# Nanobody design against a Crp/Fnr family regulator

The target was a Crp/Fnr family transcriptional regulator from Pseudomonadota.

Target sequence: MRIVSAAQEILERLAGGSLPDWHLVESALRRKPLAPGDCLFLVGVAHPVVYFVESGVIKMVYETYDGDAWVKAFAAEGRFFASLAALTPGGVTSFSAIAACPASVESLPYHLLDQLGDKYPQWQRALRRGFEIYGFRKEARERDLLTLSAEERYRRFIEEYPHIAERVTDRDIAGYVRVTPVALSRIKARIKLRQTEEDDAF

Starting nanobody, numbered sequentially along the chain: QVQLQESGGGLVQPGGSLRLSCAASGSTYGIDLTGWYRQPPGKQREWVATILGAGSTDYADSVKGRFAISRDNAKNTVYLQMNDLKPEDTAVYYCNALSGVGNSWGQGTQVTVSS

Folding the sequences together gives this model.
Amino acid sequence: MRIVSAAQEILERLAGGSLPDWHLVESALRRKPLAPGDCLFLVGVAHPVVYFVESGVIKMVYETYDGDAWVKAFAAEGRFFASLAALTPGGVTSFSAIAACPASVESLPYHLLDQLGDKYPQWQRALRRGFEIYGFRKEARERDLLTLSAEERYRRFIEEYPHIAERVTDRDIAGYVRVTPVALSRIKARIKLRQTEEDDAF
Amino acid sequence: QVQLQESGGGLVQPGGSLRLSCAASGSTYGIDLTGWYRQPPGKQREWVATILGAGSTDYADSVKGRFAISRDNAKNTVYLQMNDLKPEDTAVYYCNALSGVGNSWGQGTQVTVSS
Repeated sequence: MRIVSAAQEILERLAGGSLPDWHLVESALRRKPLAPGDCLFLVGVAHPVVYFVESGVIKMVYETYDGDAWVKAFAAEGRFFASLAALTPGGVTSFSAIAACPASVESLPYHLLDQLGDKYPQWQRALRRGFEIYGFRKEARERDLLTLSAEERYRRFIEEYPHIAERVTDRDIAGYVRVTPVALSRIKARIKLRQTEEDDAF
Repeated sequence: QVQLQESGGGLVQPGGSLRLSCAASGSTYGIDLTGWYRQPPGKQREWVATILGAGSTDYADSVKGRFAISRDNAKNTVYLQMNDLKPEDTAVYYCNALSGVGNSWGQGTQVTVSS
């Protein structure tokens, strides 16, 4: 267990140091334990809340009209997330957030963070850096979806996020790679066969 | 799961230069930002500079114009170029990475600026 909250650890690194009026944040901070499958929030609701992952994995899910569910992103320890659409006045969430495994998150109302950013340059830096990181991740994700094959996306996910891969289902991974579960099974089989052939050749 | 190793510290005269290196290993994908911090003798650790994964940089006022943070992605290494060094820059310099596996610190490297 951390002596310092996940929110404090993340926000202080974004700011580069301690943050003024932290006691206001501490009094507003809420921790929420989640069982696998628990829904943190659903798409289409007024929810201007920023989350910080203390433990576990949260999946962020888009559902299409046809009832398909795709995973836009995962968040694990050390990460933060929000539905950006919900942070604007009158906005609503654009995805559902669901625990993919046992998890614990901390939450803060965005309004508090926004007000602190108006008062203090340290808070403004933390918010600016948070949005920059979030934007960079979205740009990288979009590039991968447009330029890599499904097999290349799967390999990258396994190599780069092994801690997430071991804690989520194959259905969740298929949703993230943007393929059907059957297609993912075929990809995994091809990779395993190719590795066996390479091992036998050497 | 992220391991950080600082190097490049040493003794230097005022006005001199040093380049610190922070080599990252282990689960290095998803490092959101890397920062340099320093702890002067008898004082608390203080922030020096930050570089984001996308390349944006920020500096503490005390080092702006003298220090430059940069990254070599092929080597998983972040550098701190320190120019026009002053005795006030004497400290143990630490590298920190915030990633999807948490907050990681290096062991530190000593920089001493003395005539």

All structures and binding effects described here were predicted by computation, not measured.

## CDR3 and CDR2 around target H163, E77 and F136

V101Y raised computed binding. In the binder's CDR3, valine had rested against target H163. Tyrosine kept that contact and added a hydrogen bond to the histidine, while further hydrogen bonds appeared from the binder's G100 backbone to target H163 and from binder S56 to target R129. The gain may have reflected this wider adjustment as much as the tyrosine itself. The mutant became the current lead.

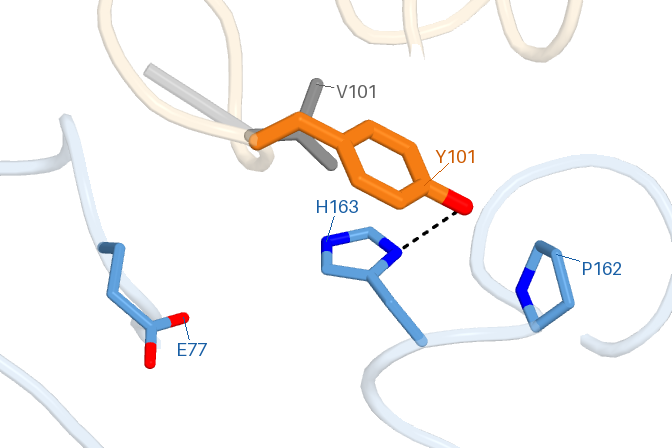
V101Y is shown with the old side chain in gray, the new one in orange, and target E77, P162 and H163 in blue. Here and below, any dashes link polar atoms that lie close in one sampled model; only those that persist from model to model count as bonds in the text.

With A54G, computed binding went down sharply. This CDR2 alanine had sat against target F136, which glycine hardly reached, and binder D58 also lost contact with target R125. Removing the methyl group probably cost a useful nonpolar contact and may have loosened the loop.

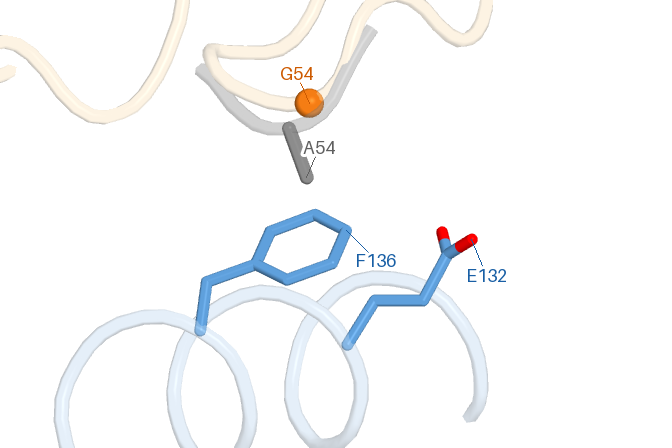
A54G is shown beside target E132 and F136.

S99Y sent computed binding far down. The CDR3 serine had only grazed target E77, G78 and R79, and tyrosine found no stable partner. The binder also lost hydrogen bonds from its G30 backbone to target R79 and from its S56 to target R129, along with its L33 contact with target R13. The bulky ring may have disturbed how the whole nanobody sat.

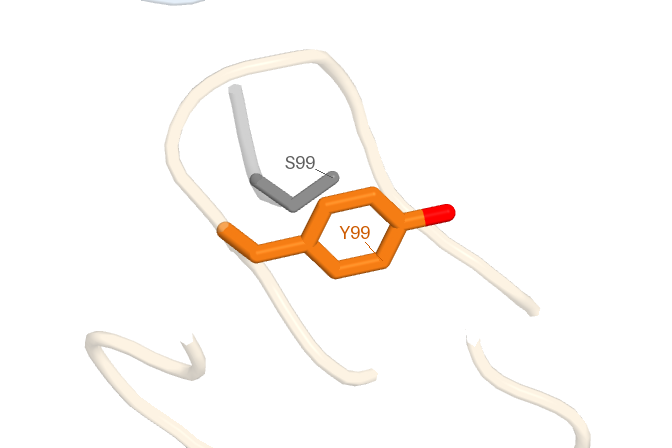
S99Y is shown with no target residue near enough to draw.

Computed binding fell steeply with G102S. The CDR3 glycine had formed a backbone-to-backbone hydrogen bond with target E77, whereas serine merely brushed that residue. Binder Y101 gained contacts with target Y161 and I164, but binder G30 and S56 lost their hydrogen bonds to target R79 and E132, respectively, and binder L52 left target I133. Glycine may have allowed a backbone shape that serine could not readily adopt.

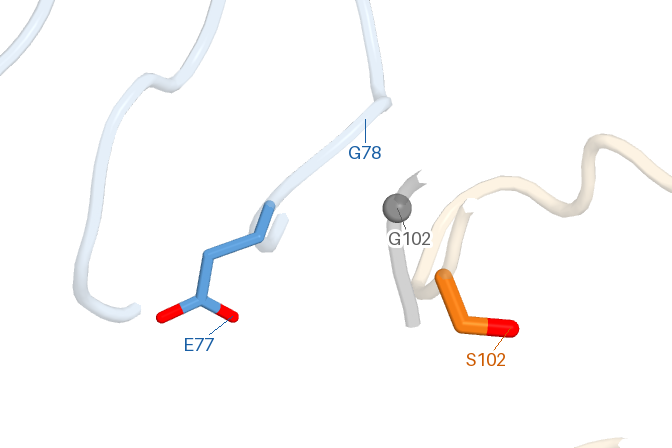
G102S appears next to target E77 and G78.

For S56R+L98G, computed binding dropped far below that of the current lead. In CDR2, S56 had hydrogen-bonded to target R129 and E132, and in CDR3, L98 had lain against target I10 and R13. The mutant could not be placed reliably on the target, so its contacts were unknown. Repulsion between arginines and loss of the leucine's packing were both plausible, but their effects could not be separated.

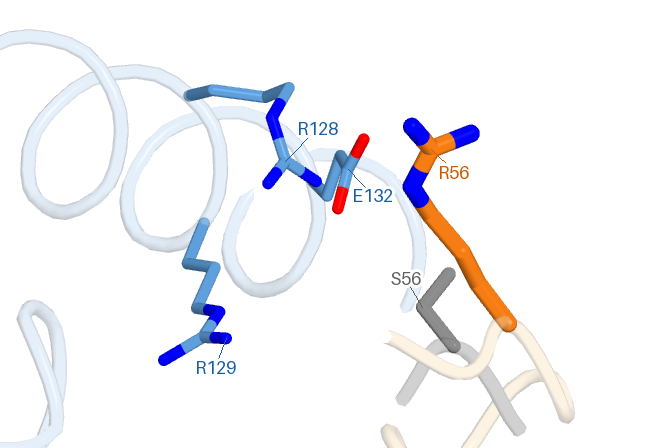
S56R is shown with target R128, R129 and E132.

G53I+G100D moved computed binding up. In CDR2, isoleucine settled against target F136, which glycine had scarcely reached. In CDR3, glycine had offered a backbone hydrogen bond to target H163; aspartate also bonded to that histidine, formed a salt bridge with target R79, and lay against both of them and target Y161. The backbones of binder Y29 and I31 gained hydrogen bonds to target R137, and binder Y37 replaced binder N96 as a hydrogen-bond partner of target R13.

Added nonpolar contact and charge pairing could each have helped, and neither substitution was tested alone. Both joined V101Y in the current lead.

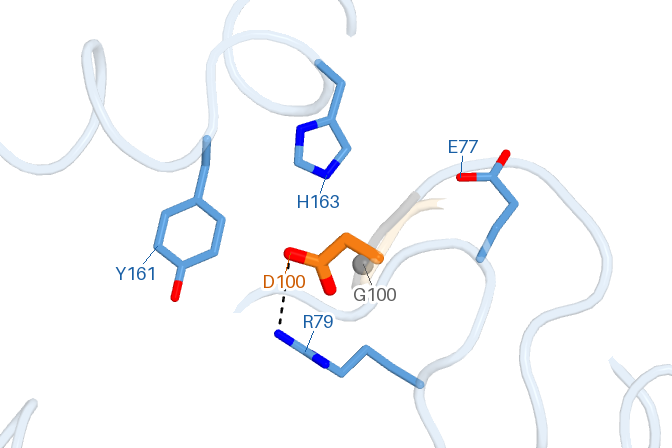
G100D is shown among target E77, R79, Y161 and H163.

## Side chains facing target E160, H163 and F136

Y29S+Y101F left computed binding about where it was. In CDR1, serine preserved the tyrosine's backbone hydrogen bond to target R137 and its contact with target E160. In CDR3, phenylalanine stayed against target H163 but lacked the hydroxyl to bond with it, and binder D100 no longer fitted closely against target R79. Neither tyrosine hydroxyl seemed essential, and the pair was not carried forward.

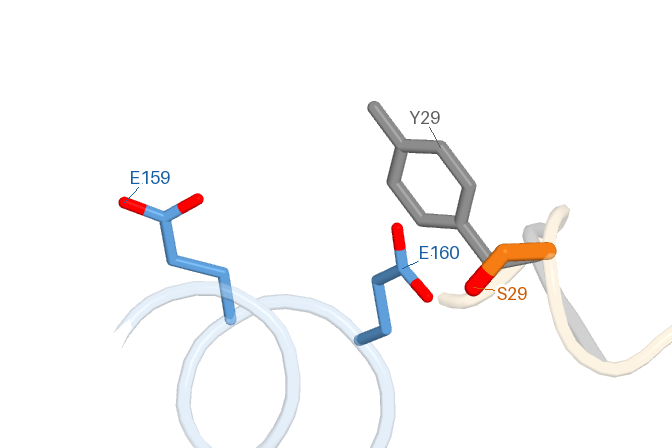
Y29S appears beside target E159 and E160.

Computed binding held steady with Y101A. The tyrosine's packing and hydrogen bond with target H163 gave way to a backbone-to-backbone bond with target E77. Binder D32 gained close contact with target R79, while binder Y37 lost its bond to the target G16 backbone. The ring thus appeared dispensable in this background, perhaps because binder D100 now engaged target H163 or because the new backbone bond compensated. The current lead kept its tyrosine.

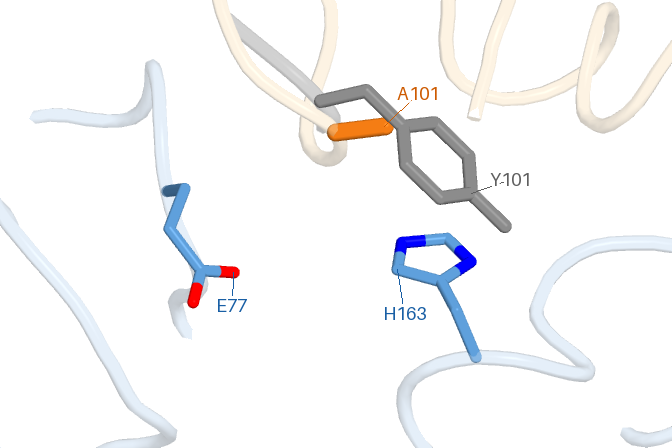
Y101A is shown with target E77 and H163.

I53H made no appreciable difference to computed binding and was not adopted. Histidine leaned on target F136 as isoleucine had, suggesting that either a ring or an aliphatic group could serve here. The backbone hydrogen bonds from binder Y29 and I31 to target R137 disappeared, as did binder Y37's packing against target G16, apparently at little net cost.

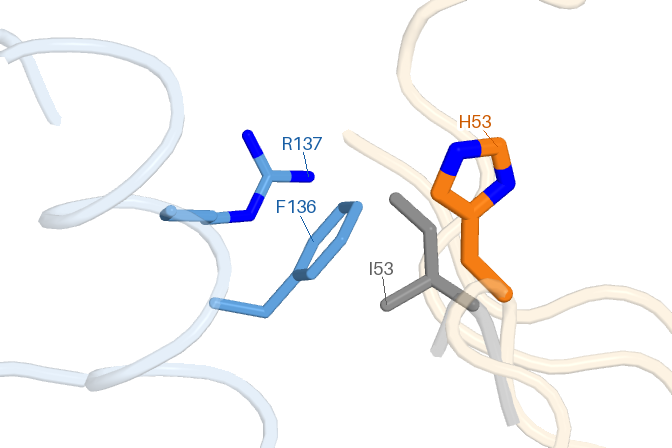
I53H is drawn alongside target F136 and R137.

## CDR2 and CDR1 along the target helix from R125 to R137

D58L brought computed binding down a long way. The CDR2 aspartate had formed a salt bridge with target R129, and with leucine the prediction gave no dependable binding arrangement. Target R125 and R128 lay nearby as well, so a nonpolar side chain was probably a poor replacement for a negative charge on this basic surface.

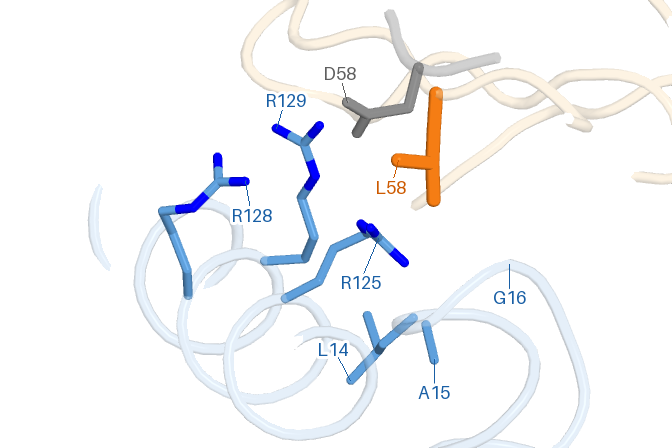
D58L is shown with nearby target residues, including R125, R128 and R129.

After D32W, computed binding declined sharply. The CDR1 aspartate had formed salt bridges with target R79 and R137 while touching target I133. Tryptophan lay against target I133 and R137 but could not pair with either charge. Binder Y29, G30 and I31 all lost their backbone hydrogen bonds to these arginines, although binder D100 gained one to target H163. The carboxylate may have held the arginines in place for the rest of CDR1.

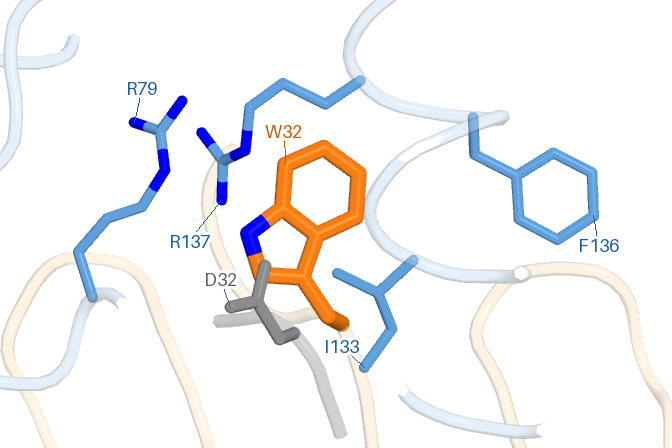
D32W appears among target R79, I133, F136 and R137.

L52H produced a large fall in computed binding. The CDR2 leucine had nestled against target R129, E132 and I133; histidine instead contacted target L14 and R129 and hydrogen-bonded to the latter. Binder S27, I53 and A54 picked up contacts, but binder G30 and I31 lost backbone bonds to target R79 and R137, respectively, and binder L33 parted from target L14. A polar ring seemed to fit this partly nonpolar spot less well, shifting its neighbors.

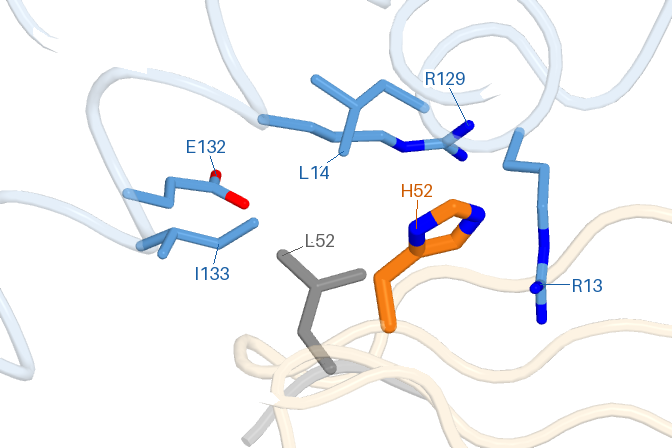
L52H is shown with target R13, L14, R129, E132 and I133.

Computed binding went down with I31L. Isoleucine's backbone had hydrogen-bonded to target R137, which leucine only skimmed. Hydrogen bonds from binder Y29, G30 and Y37 to target R137, R79 and G16, respectively, were lost too. Since the two side chains differ only in branching, isoleucine's shape may have helped set the course of the CDR1 backbone.

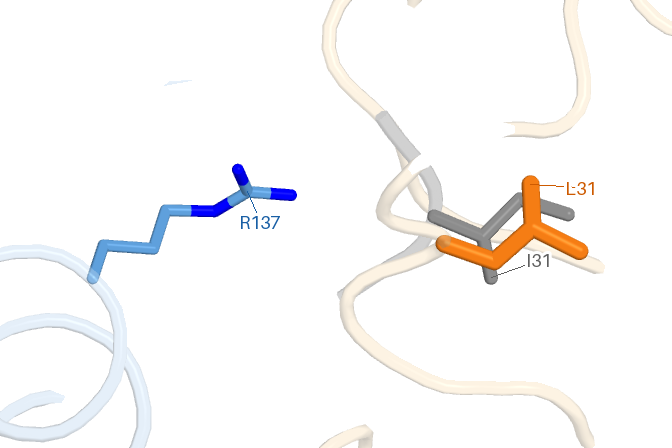
I31L is drawn next to target R137.

## Contacts around target R13, F136 and E160

L98K lowered computed binding greatly. Lysine touched target I10 and R13 just as the CDR3 leucine had, so its own contacts did not explain the result. In the binder's framework, Y37 lost its hold on target G16 and W47 lost contact with target R125. A positive charge between an arginine and an isoleucine was a plausible source of strain.

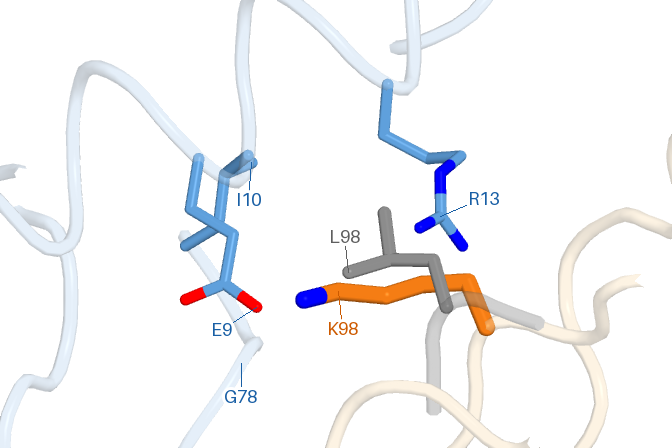
L98K is shown among target E9, I10, R13 and G78.

With A54I, computed binding was essentially unchanged. Isoleucine kept the alanine's contact with target F136, while binder Y37 stopped resting against target G16. Together with the glycine result, this suggested that a methyl group was enough and that extra bulk was merely tolerated. Alanine stayed in the current lead.

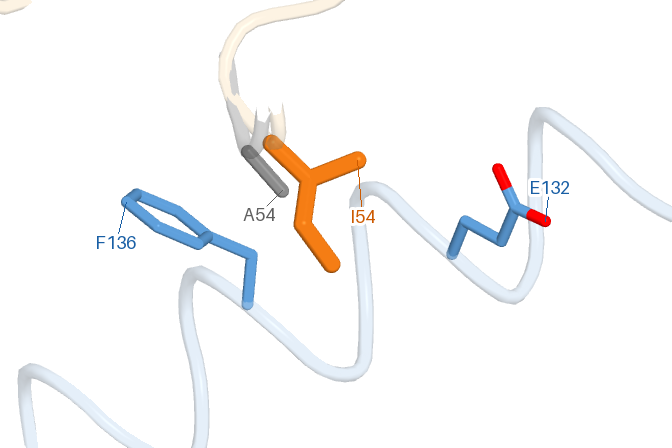
A54I appears beside target E132 and F136.

L98D took computed binding down. Aspartate remained against target R13 and formed a salt bridge with it, but gave up the leucine's contact with target I10. Binder Y37 also lost its interactions with target R13 and its hydrogen bond to target G16. As both charges fared worse than leucine, this position appeared to prefer a nonpolar side chain, even with an arginine within reach.

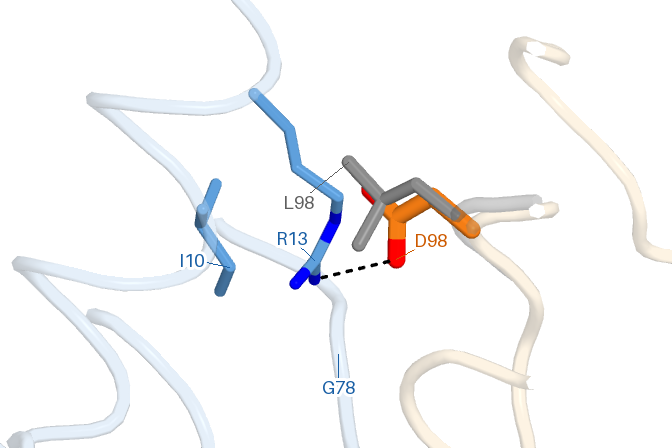
L98D is shown with target I10, R13 and G78.

Computed binding went up with N103S. In the current lead, this CDR3 asparagine had rested on target R13; serine instead contacted target E9 and hydrogen-bonded to it. The short side chain probably placed its hydroxyl well for the glutamate's carboxylate. The substitution was added to the current lead.

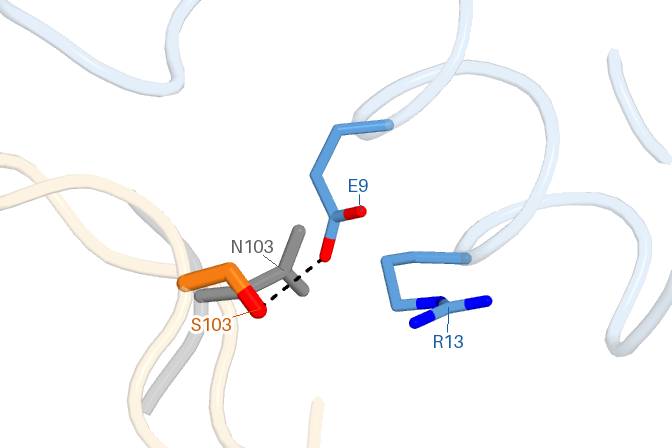
N103S is drawn with target E9 and R13.

Y29L kept computed binding roughly level and was not retained. Leucine maintained the CDR1 tyrosine's contact with target E160 and also reached target E159, but lacked the backbone hydrogen bond to target R137. Like the earlier serine, it suggested that this position made few demands on its side chain.

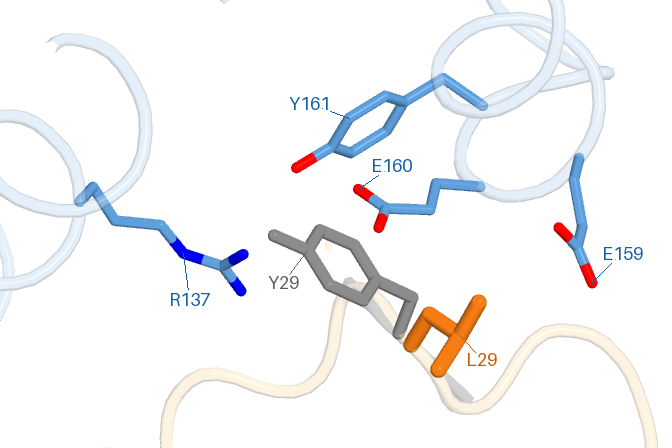
Y29L appears alongside target R137, E159, E160 and Y161.

## The interface as a whole

The best design carried G53I+G100D+V101Y+N103S. Its computed binding was far above that of the starting nanobody, and its interface was predicted with confidence.

Final sequence: QVQLQESGGGLVQPGGSLRLSCAASGSTYGIDLTGWYRQPPGKQREWVATILIAGSTDYADSVKGRFAISRDNAKNTVYLQMNDLKPEDTAVYYCNALSDYGSSWGQGTQVTVSS

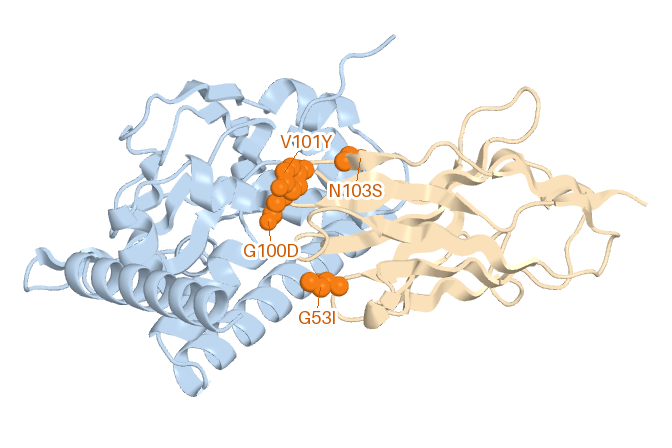
The final complex is shown with the target in pale blue, the binder in pale orange and the side chains that differ from the start as orange spheres.

The predictions favored acidic binder residues at particular target arginines: D32 against target R79 and R137, and D58 against target R129. Binder D100 also paired with target R79, although its benefit was seen only together with G53I. Charge pairing was not a universal recipe, since binder position 98, against target I10 and R13, did better with leucine than with aspartate or lysine.

Nonpolar contact was favored in CDR2 as well. Binder position 52 preferred leucine to histidine along target R129, E132 and I133. Against target F136, binder position 53 accepted isoleucine or histidine, and position 54 accepted alanine or isoleucine.

In CDR3, the predictions favored small residues at S99 and G102, and a serine at 103 that reached target E9. Tyrosine improved on valine at binder position 101, but in the later background that position tolerated other side chains, as did binder position 29.

The substitutions to avoid, on these predictions, were those that removed the binder's charge at 32 or 58, put a charge at 98, placed a large ring at 99, replaced G102, reduced A54 to glycine or changed the branching of I31. Several unfavorable mutants shared the loss of the hydrogen bond from the binder's G30 backbone to target R79, making it a useful warning sign, though not a proven cause.